Target: uncharacterized protein UNCMA_09870 from Methanocella arvoryzae

Target sequence (possibly a single domain): MKEEEIIDAVYQAVVDHIYSVVPAKRIADLDISIGIEGRDLTIDITLVTDRTQEIDQKTIEEAIKVATEKADELMAKND

Starting binder: SLYNVLNGSPPPYVVSVIYKRGGELTEEELELNRLVRLMNRARSEEEFERLYRRFKALREEVRRARRAR

Here is the predicted structure of the unmutated complex.
Amino acid sequence: MKEEEIIDAVYQAVVDHIYSVVPAKRIADLDISIGIEGRDLTIDITLVTDRTQEIDQKTIEEAIKVATEKADELMAKND
Amino acid sequence: SLYNVLNGSPPPYVVSVIYKRGGELTEEELELNRLVRLMNRARSEEEFERLYRRFKALREEVRRARRAR
Repeated sequence: MKEEEIIDAVYQAVVDHIYSVVPAKRIADLDISIGIEGRDLTIDITLVTDRTQEIDQKTIEEAIKVATEKADELMAKND
Repeated sequence: SLYNVLNGSPPPYVVSVIYKRGGELTEEELELNRLVRLMNRARSEEEFERLYRRFKALREEVRRARRAR
């Protein structure tokens, strides 16, 4: 898989996860940037919601886990 | 404009995380974290919007720098 294809798959996995646990109507903005340089991984997530419910930090931690597991799976296939 | 979409309530809540494997956060990335804290303490719509514009501008700079590597 090309690096760009891995990035797209990881991006989509993060999006799918966040929308599965945060109601879409509460999401004002979701911005995700994924970077791979060799074996180094950068995951940059910004989530903006209405203030009536604060998002638990665990929600973002789970999204990071989803992203890192997906990246590792796809990068291992390239090896 | 983002604030206007959520209008009728206190300013929005922001959660932002940068995860790195193989490196440390840069000074610019640490500044993004500071801006998030300031946005979540904003007391007015105008203050939130000013901070969010600064946040987005800096985030674009950080992302541009990553792509240039």

All structures and effects on binding described here are computed by a model, not measured.

## Candidate 1

The binder substitutions are Lys20→Gln, Tyr52→Val, Phe55→Asn and Arg69→His. The original residues touch target Thr42, Val48, Thr46 and Glu37, respectively, and Tyr52 also hydrogen-bonds to target Asp29. The candidate is a far poorer predicted binder and is dropped. The model cannot place it reliably on the target. Losing two aromatic helix residues may matter, but no substitution is tested alone.

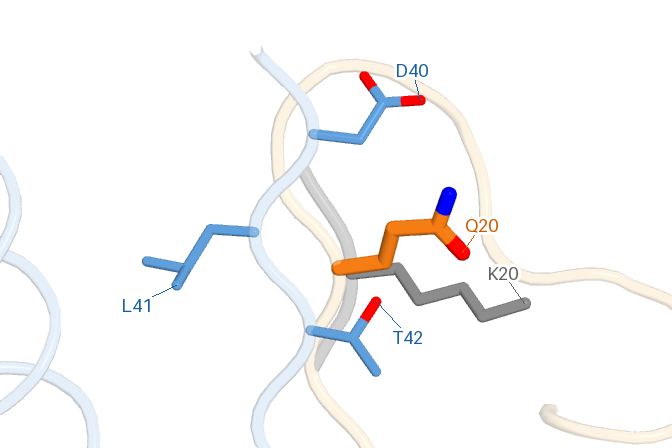
Lys20→Gln near target Asp40, Leu41 and Thr42, with the old side chain gray, the new one orange and target residues blue. These views use one predicted model apiece and draw its polar contacts as dashes; the text counts only contacts that most of the models share.

## Candidate 2

Pro11→Arg, Tyr13→Gly and Arg21→Leu come together. In the parent, Pro11's backbone hydrogen-bonds to target Arg51, Tyr13 rests against target Arg51 and Glu54, and Arg21 forms a salt bridge with target Asp72. The set is predicted to destabilize the complex and is discarded. Arg11 reaches target Thr52 and backbone pairing survives, but the ring contacts and salt bridge vanish, which may explain the decline.

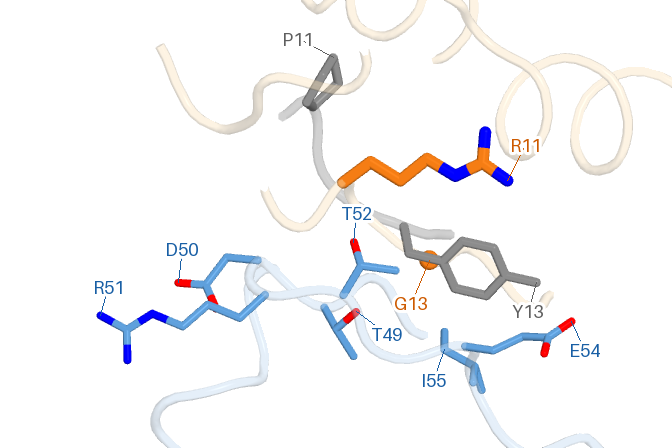
Tyr13→Gly and Pro11→Arg near target Thr49, Arg51, Thr52 and Glu54.

## Candidate 3

Tyr13→Gln, Val17→Phe and Ile18→Val alter the binder strand that pairs with the target. Tyr13 contacts target Arg51 and Glu54, Val17 meets target Ile45, Ile60 and Ile64, and Ile18 only grazes the surface. Predicted binding is about unchanged, so the parent stays. Gln13 keeps those neighbors and hydrogen-bonds to the backbone of target Ile55, while Phe17 still meets Ile60 and Ile64. The replacements seem to do similar jobs.

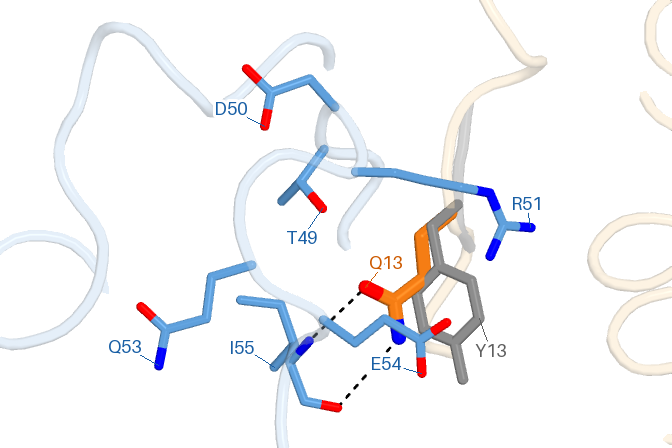
Tyr13→Gln near target Arg51, Glu54 and Ile55.

## Candidate 4

The substitutions are Ser9→His, Val17→Leu and Arg63→Lys. Loop residue Ser9 has no lasting target contact, Val17 faces the target's isoleucines, and helix residue Arg63 bridges target Asp31 and Asp44. This slightly better predicted binder becomes the parent. Leu17 adds contact with target Glu61, Lys63 keeps the Asp31 bridge but loses Asp44, and binder Arg59 gains a bridge to target Asp29. The small gain cannot be assigned to one change.

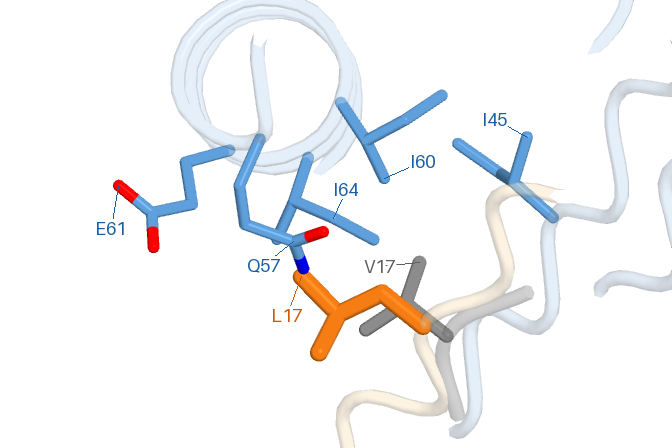
Val17→Leu near target Ile45, Ile60, Glu61 and Ile64.

## Candidate 5

Tyr19→Ile joins Lys20→Val, Phe55→Asn and Arg69→His. Strand residue Tyr19 lies across target Ile43, Ile64 and Thr68, and the others touch target Thr42, Thr46 and Glu37, respectively. By the model, the candidate is less likely to bind, and it is set aside. The Ile19 side chain reaches only Ile64, Val20 makes little contact and Asn55 has no lasting partner, suggesting that lost packing is responsible.

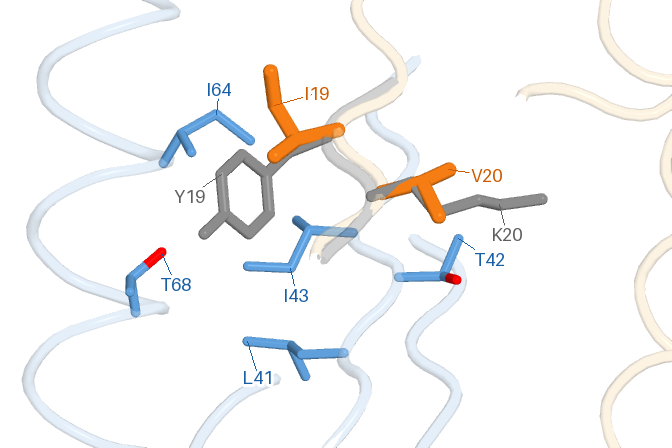
Tyr19→Ile and Lys20→Val near target Thr42, Ile43, Ile64 and Thr68.

## Candidate 6

This candidate carries Ser16→Trp, Leu17→Tyr, Arg21→Lys and Arg59→Asn. Ser16 hydrogen-bonds to target Ile45 and Thr46, Leu17 leans on the target helix, Arg21 pairs with target Asp72, and Arg59 bridges target Asp29 and Asp31. It is a poorer predicted binder and is not kept. Both new aromatics find contacts and Lys21 retains its bridge, but Asn59 only hydrogen-bonds to Thr46. Lost charge pairing may outweigh the added bulk.

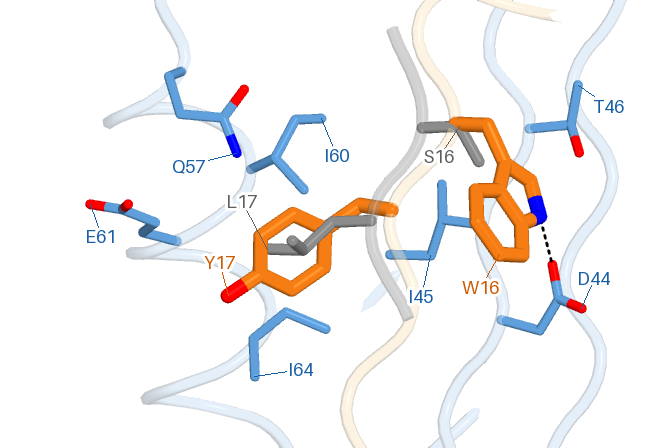
Leu17→Tyr and Ser16→Trp near target Asp44, Thr46, Ile60 and Ile64.

## Candidate 7

Lys63→Arg restores the starting residue where lysine contacts target Asp31 and Ser33. Predicted stability hardly moves, and the parent keeps lysine. Arginine regains the bridge to target Asp44, while binder Arg59 and Arg66 lose contacts, so these neighboring positive side chains may compensate for one another.

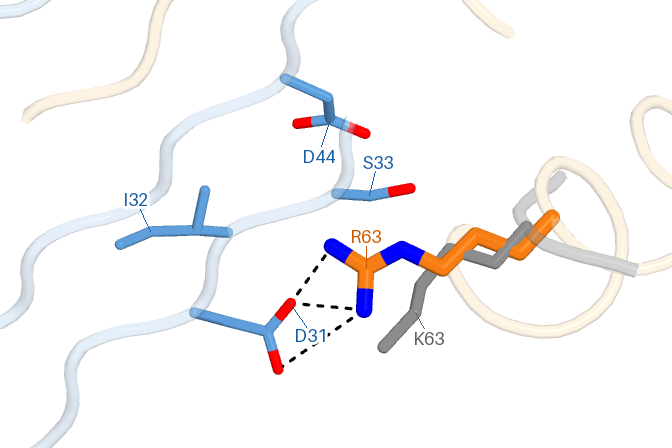
Lys63→Arg near target Asp31, Ser33 and Asp44.

## Candidate 8

Ser16→Trp, Ile18→Tyr, Tyr19→Leu and Tyr52→Lys are combined. Ser16 hydrogen-bonds to target Ile45 and Thr46, Ile18 touches target Asp44, Tyr19 covers target Ile43, Ile64 and Thr68, and Tyr52 hydrogen-bonds to target Asp29. The set is predicted to destabilize the complex greatly and is rejected. No dependable bound structure emerges, so contacts cannot identify the cause.

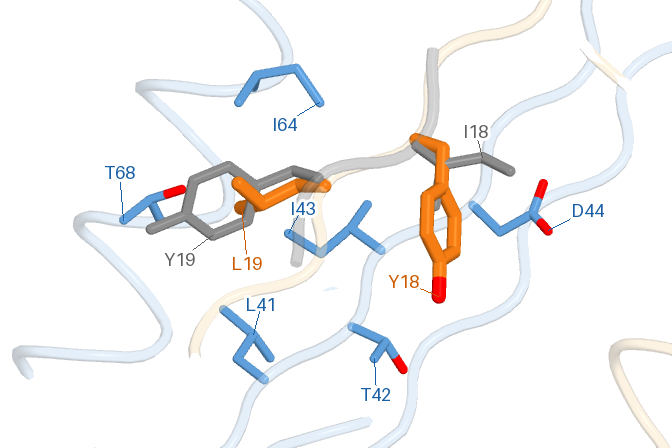
Tyr19→Leu and Ile18→Tyr near target Ile43, Asp44, Ile64 and Thr68.

## Candidate 9

Leu17→Ala shortens a side chain that touches target Ile60, Glu61 and Ile64. The model finds binding about equally likely, and the parent stands. Alanine still contacts both isoleucines and pairs with the backbone of target Ile45, suggesting that leucine's extra bulk contributes little.

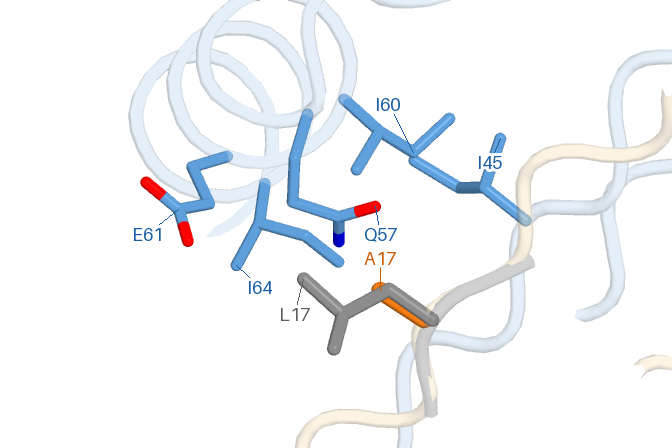
Leu17→Ala near target Ile45, Ile60, Glu61 and Ile64.

## Candidate 10

Lys63→Leu replaces a residue that forms a salt bridge with target Asp31 and rests on target Ser33. The result is a poorer predicted binder, so lysine stays. Leucine scarcely reaches this acidic patch, and nearby binder residues lose polar contacts too. Since lysine and arginine fare alike, positive charge is probably what matters here.

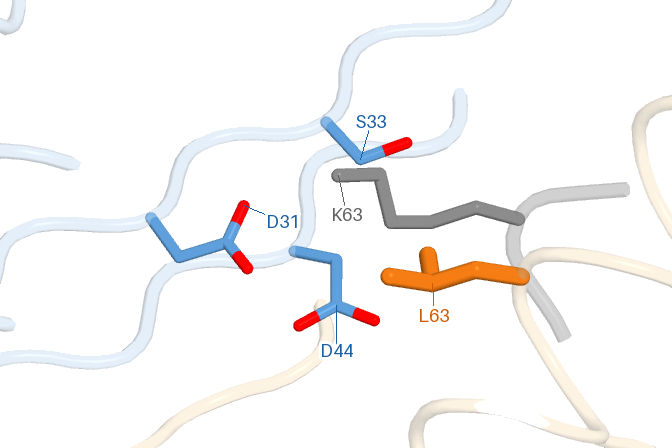
Lys63→Leu near target Asp31, Ser33 and Asp44.

## Candidate 11

Leu17→Val reverts the strand position contacting target Ile60, Glu61 and Ile64. It is predicted to stabilize the complex, and the candidate becomes the parent. Valine keeps both isoleucine contacts, while binder Pro12 gains a backbone hydrogen bond to target Arg51 and binder Tyr52 settles against target Val48. Valine may sit more comfortably in this strand than leucine, though its own contacts do not explain the gain.

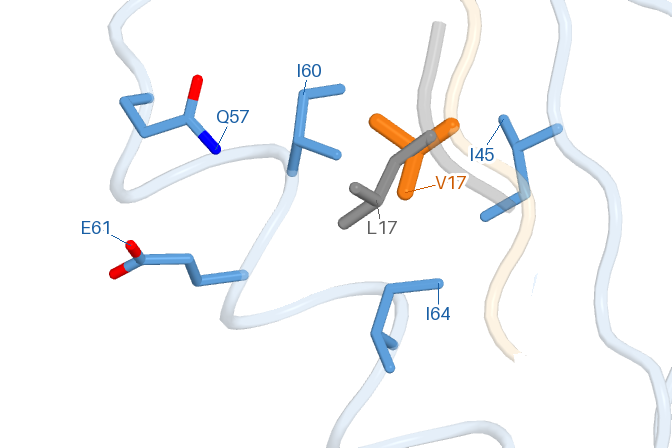
Leu17→Val near target Ile45, Ile60, Glu61 and Ile64.

## Candidate 12

The substitutions are Tyr19→Val, Arg59→Tyr, Glu60→Arg and Arg66→Ser. Tyr19 spans the target's strand and helix, Arg59 bridges target Asp31 and Asp44, Glu60 sits near the similarly charged Asp31, and Arg66 bridges Asp44. Binding is far less likely by the model, and the parent is retained. The bound arrangement is too uncertain to interpret, although removing both a ring contact and salt bridges is a plausible cause.

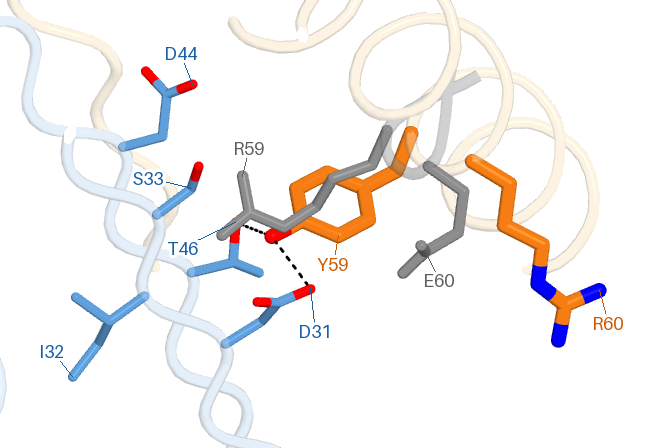
Arg59→Tyr and Glu60→Arg near target Asp31, Ser33, Asp44 and Thr46.

## Candidate 13

Tyr19→Glu alone replaces the ring lying on target Ile43, Ile64 and Thr68. The substitution is predicted to destabilize the complex and is dropped. Glutamate preserves backbone pairing, but its side chain meets only Ile64, as isoleucine did earlier. This largely nonpolar surface appears to favor a broad ring, consistent with the declines in all candidates carrying aliphatic residues here.

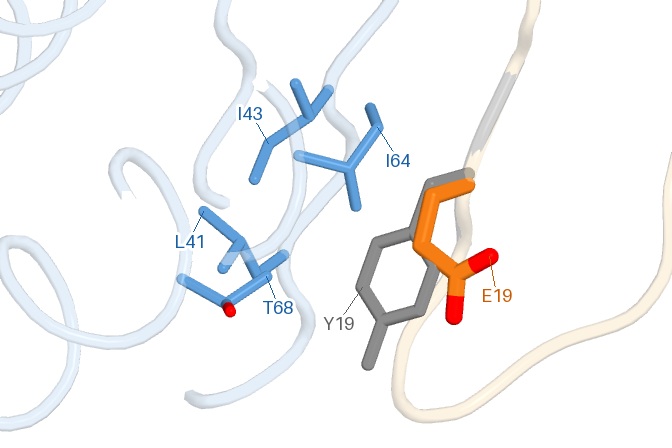
Tyr19→Glu near target Leu41, Ile43, Ile64 and Thr68.

## Candidate 14

Val17→Met lengthens the side chain facing target Ile60 and Ile64. The candidate is a comparable predicted binder, so valine remains. Methionine holds both contacts and adds target Glu61. The site seems tolerant, and neither size nor branching alone explains why methionine matches valine while leucine trails it.

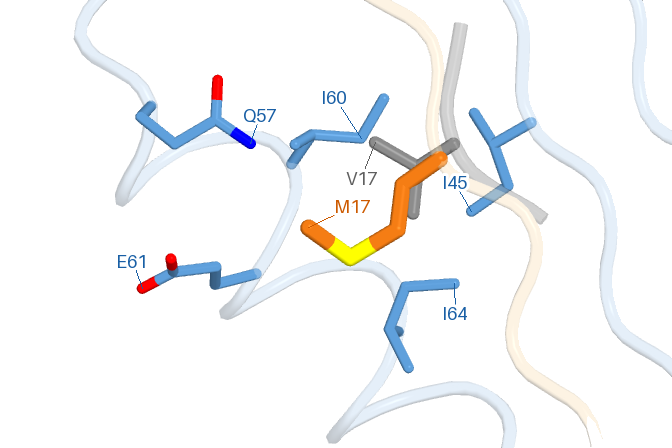
Val17→Met near target Ile45, Ile60, Glu61 and Ile64.

## Candidate 15

Pro11→Leu, Ser16→Val and Lys63→Arg are made together. Pro11 brushes target Arg51, Ser16 hydrogen-bonds to target Thr46, and Lys63 bridges target Asp31. The predicted effect is neutral, leaving the parent in place. Leu11 makes a backbone hydrogen bond to Arg51 and Arg63 adds a bridge to target Asp44, but Val16 loses the bond to Thr46. Gains and losses may cancel.

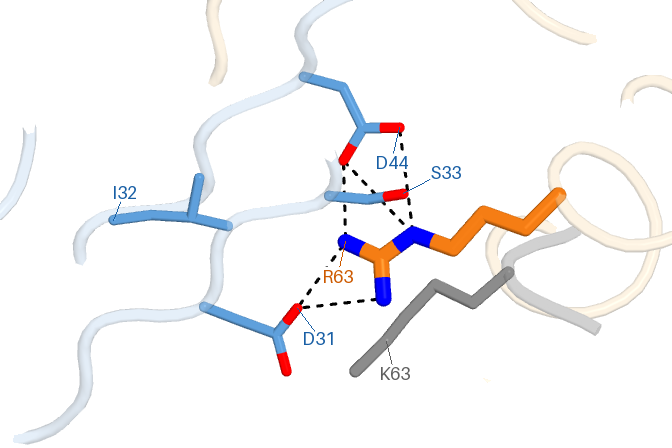
Lys63→Arg near target Asp31, Ile32, Ser33 and Asp44.

## Candidate 16

Val15→Ala trims a strand residue touching target Ile55 and Ile60. Modelled stability is essentially level, and the substitution is not adopted. Alanine gives up Ile55 but keeps Ile60 and the backbone pairing with target Leu47, which apparently suffice.

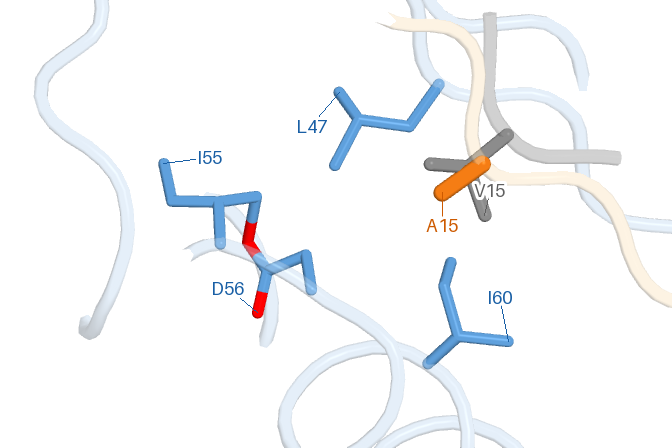
Val15→Ala near target Leu47, Ile55 and Ile60.

## Candidate 17

Pro11→Leu, Ser16→Val and Lys63→Arg return with Gly23→Glu. The first three positions lie by target Arg51, Thr46 and Asp31, respectively, while loop residue Gly23 has no consistent partner. This is a better predicted binder and becomes the parent. Leu11 rests against Arg51 and pairs with its backbone, Val16 makes little contact, and Arg63 bridges target Asp31 and Asp44.

Only Glu23 distinguishes this design from candidate 15, so it appears to supply the gain in this background. Its contacts do not explain why: it lies near target Asp40, which should repel it.

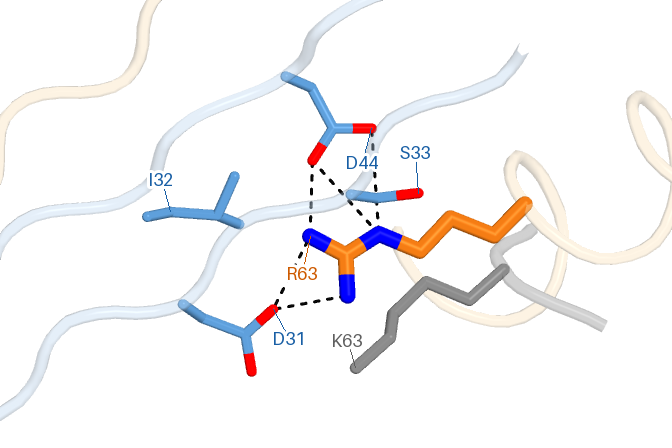
Lys63→Arg beside target Asp31, Ser33 and Asp44.

## The best design and what the target favors

Candidate 17 is the best design overall: SLYNVLNGHPLPYVVVVIYKRGEELTEEELELNRLVRLMNRARSEEEFERLYRRFKALREEVRRARRAR

It carries Ser9→His, Pro11→Leu, Ser16→Val and Gly23→Glu relative to the start, and it is a far better predicted binder, with a confidently modelled interface.

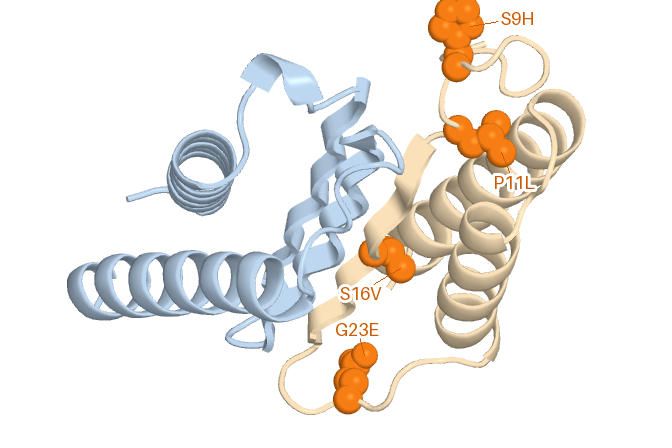
The final complex, with the target pale blue, the binder pale orange and side chains that differ from the start as orange spheres.

The predictions favor a binder strand that extends the target's sheet, with binder residues 11, 13, 15, 17, 19 and 21 pairing through their backbones with target Arg51, Thr49, Leu47, Ile45, Ile43 and Leu41. The clearest side-chain preference along it is tyrosine at 19, covering target Leu41, Ile43, Ile64 and Thr68. Binder position 17 favors valine or methionine against target Ile60 and Ile64, and position 15 accepts valine or alanine. Position 13 tolerates glutamine in the combination tried, and Arg21 offers a positive partner for target Asp72.

On the binder helix, the predictions favor positive charge facing target Asp31 and Asp44: lysine or arginine at 63, probably supported by Arg59 and Arg66. Binder Tyr52 and Phe55 cover target Val48 and Thr46. Glutamate at binder position 23 is favored in the final combination, for reasons that remain unclear.

The substitutions most clearly worth avoiding are glutamate at 19 and leucine at 63. The predictions also disfavor sets that put aliphatic residues at 19, combine glycine at 13 with loss of charge at 21, or remove the helix aromatics, Arg59 or Arg66, though the individual costs within those sets are unresolved.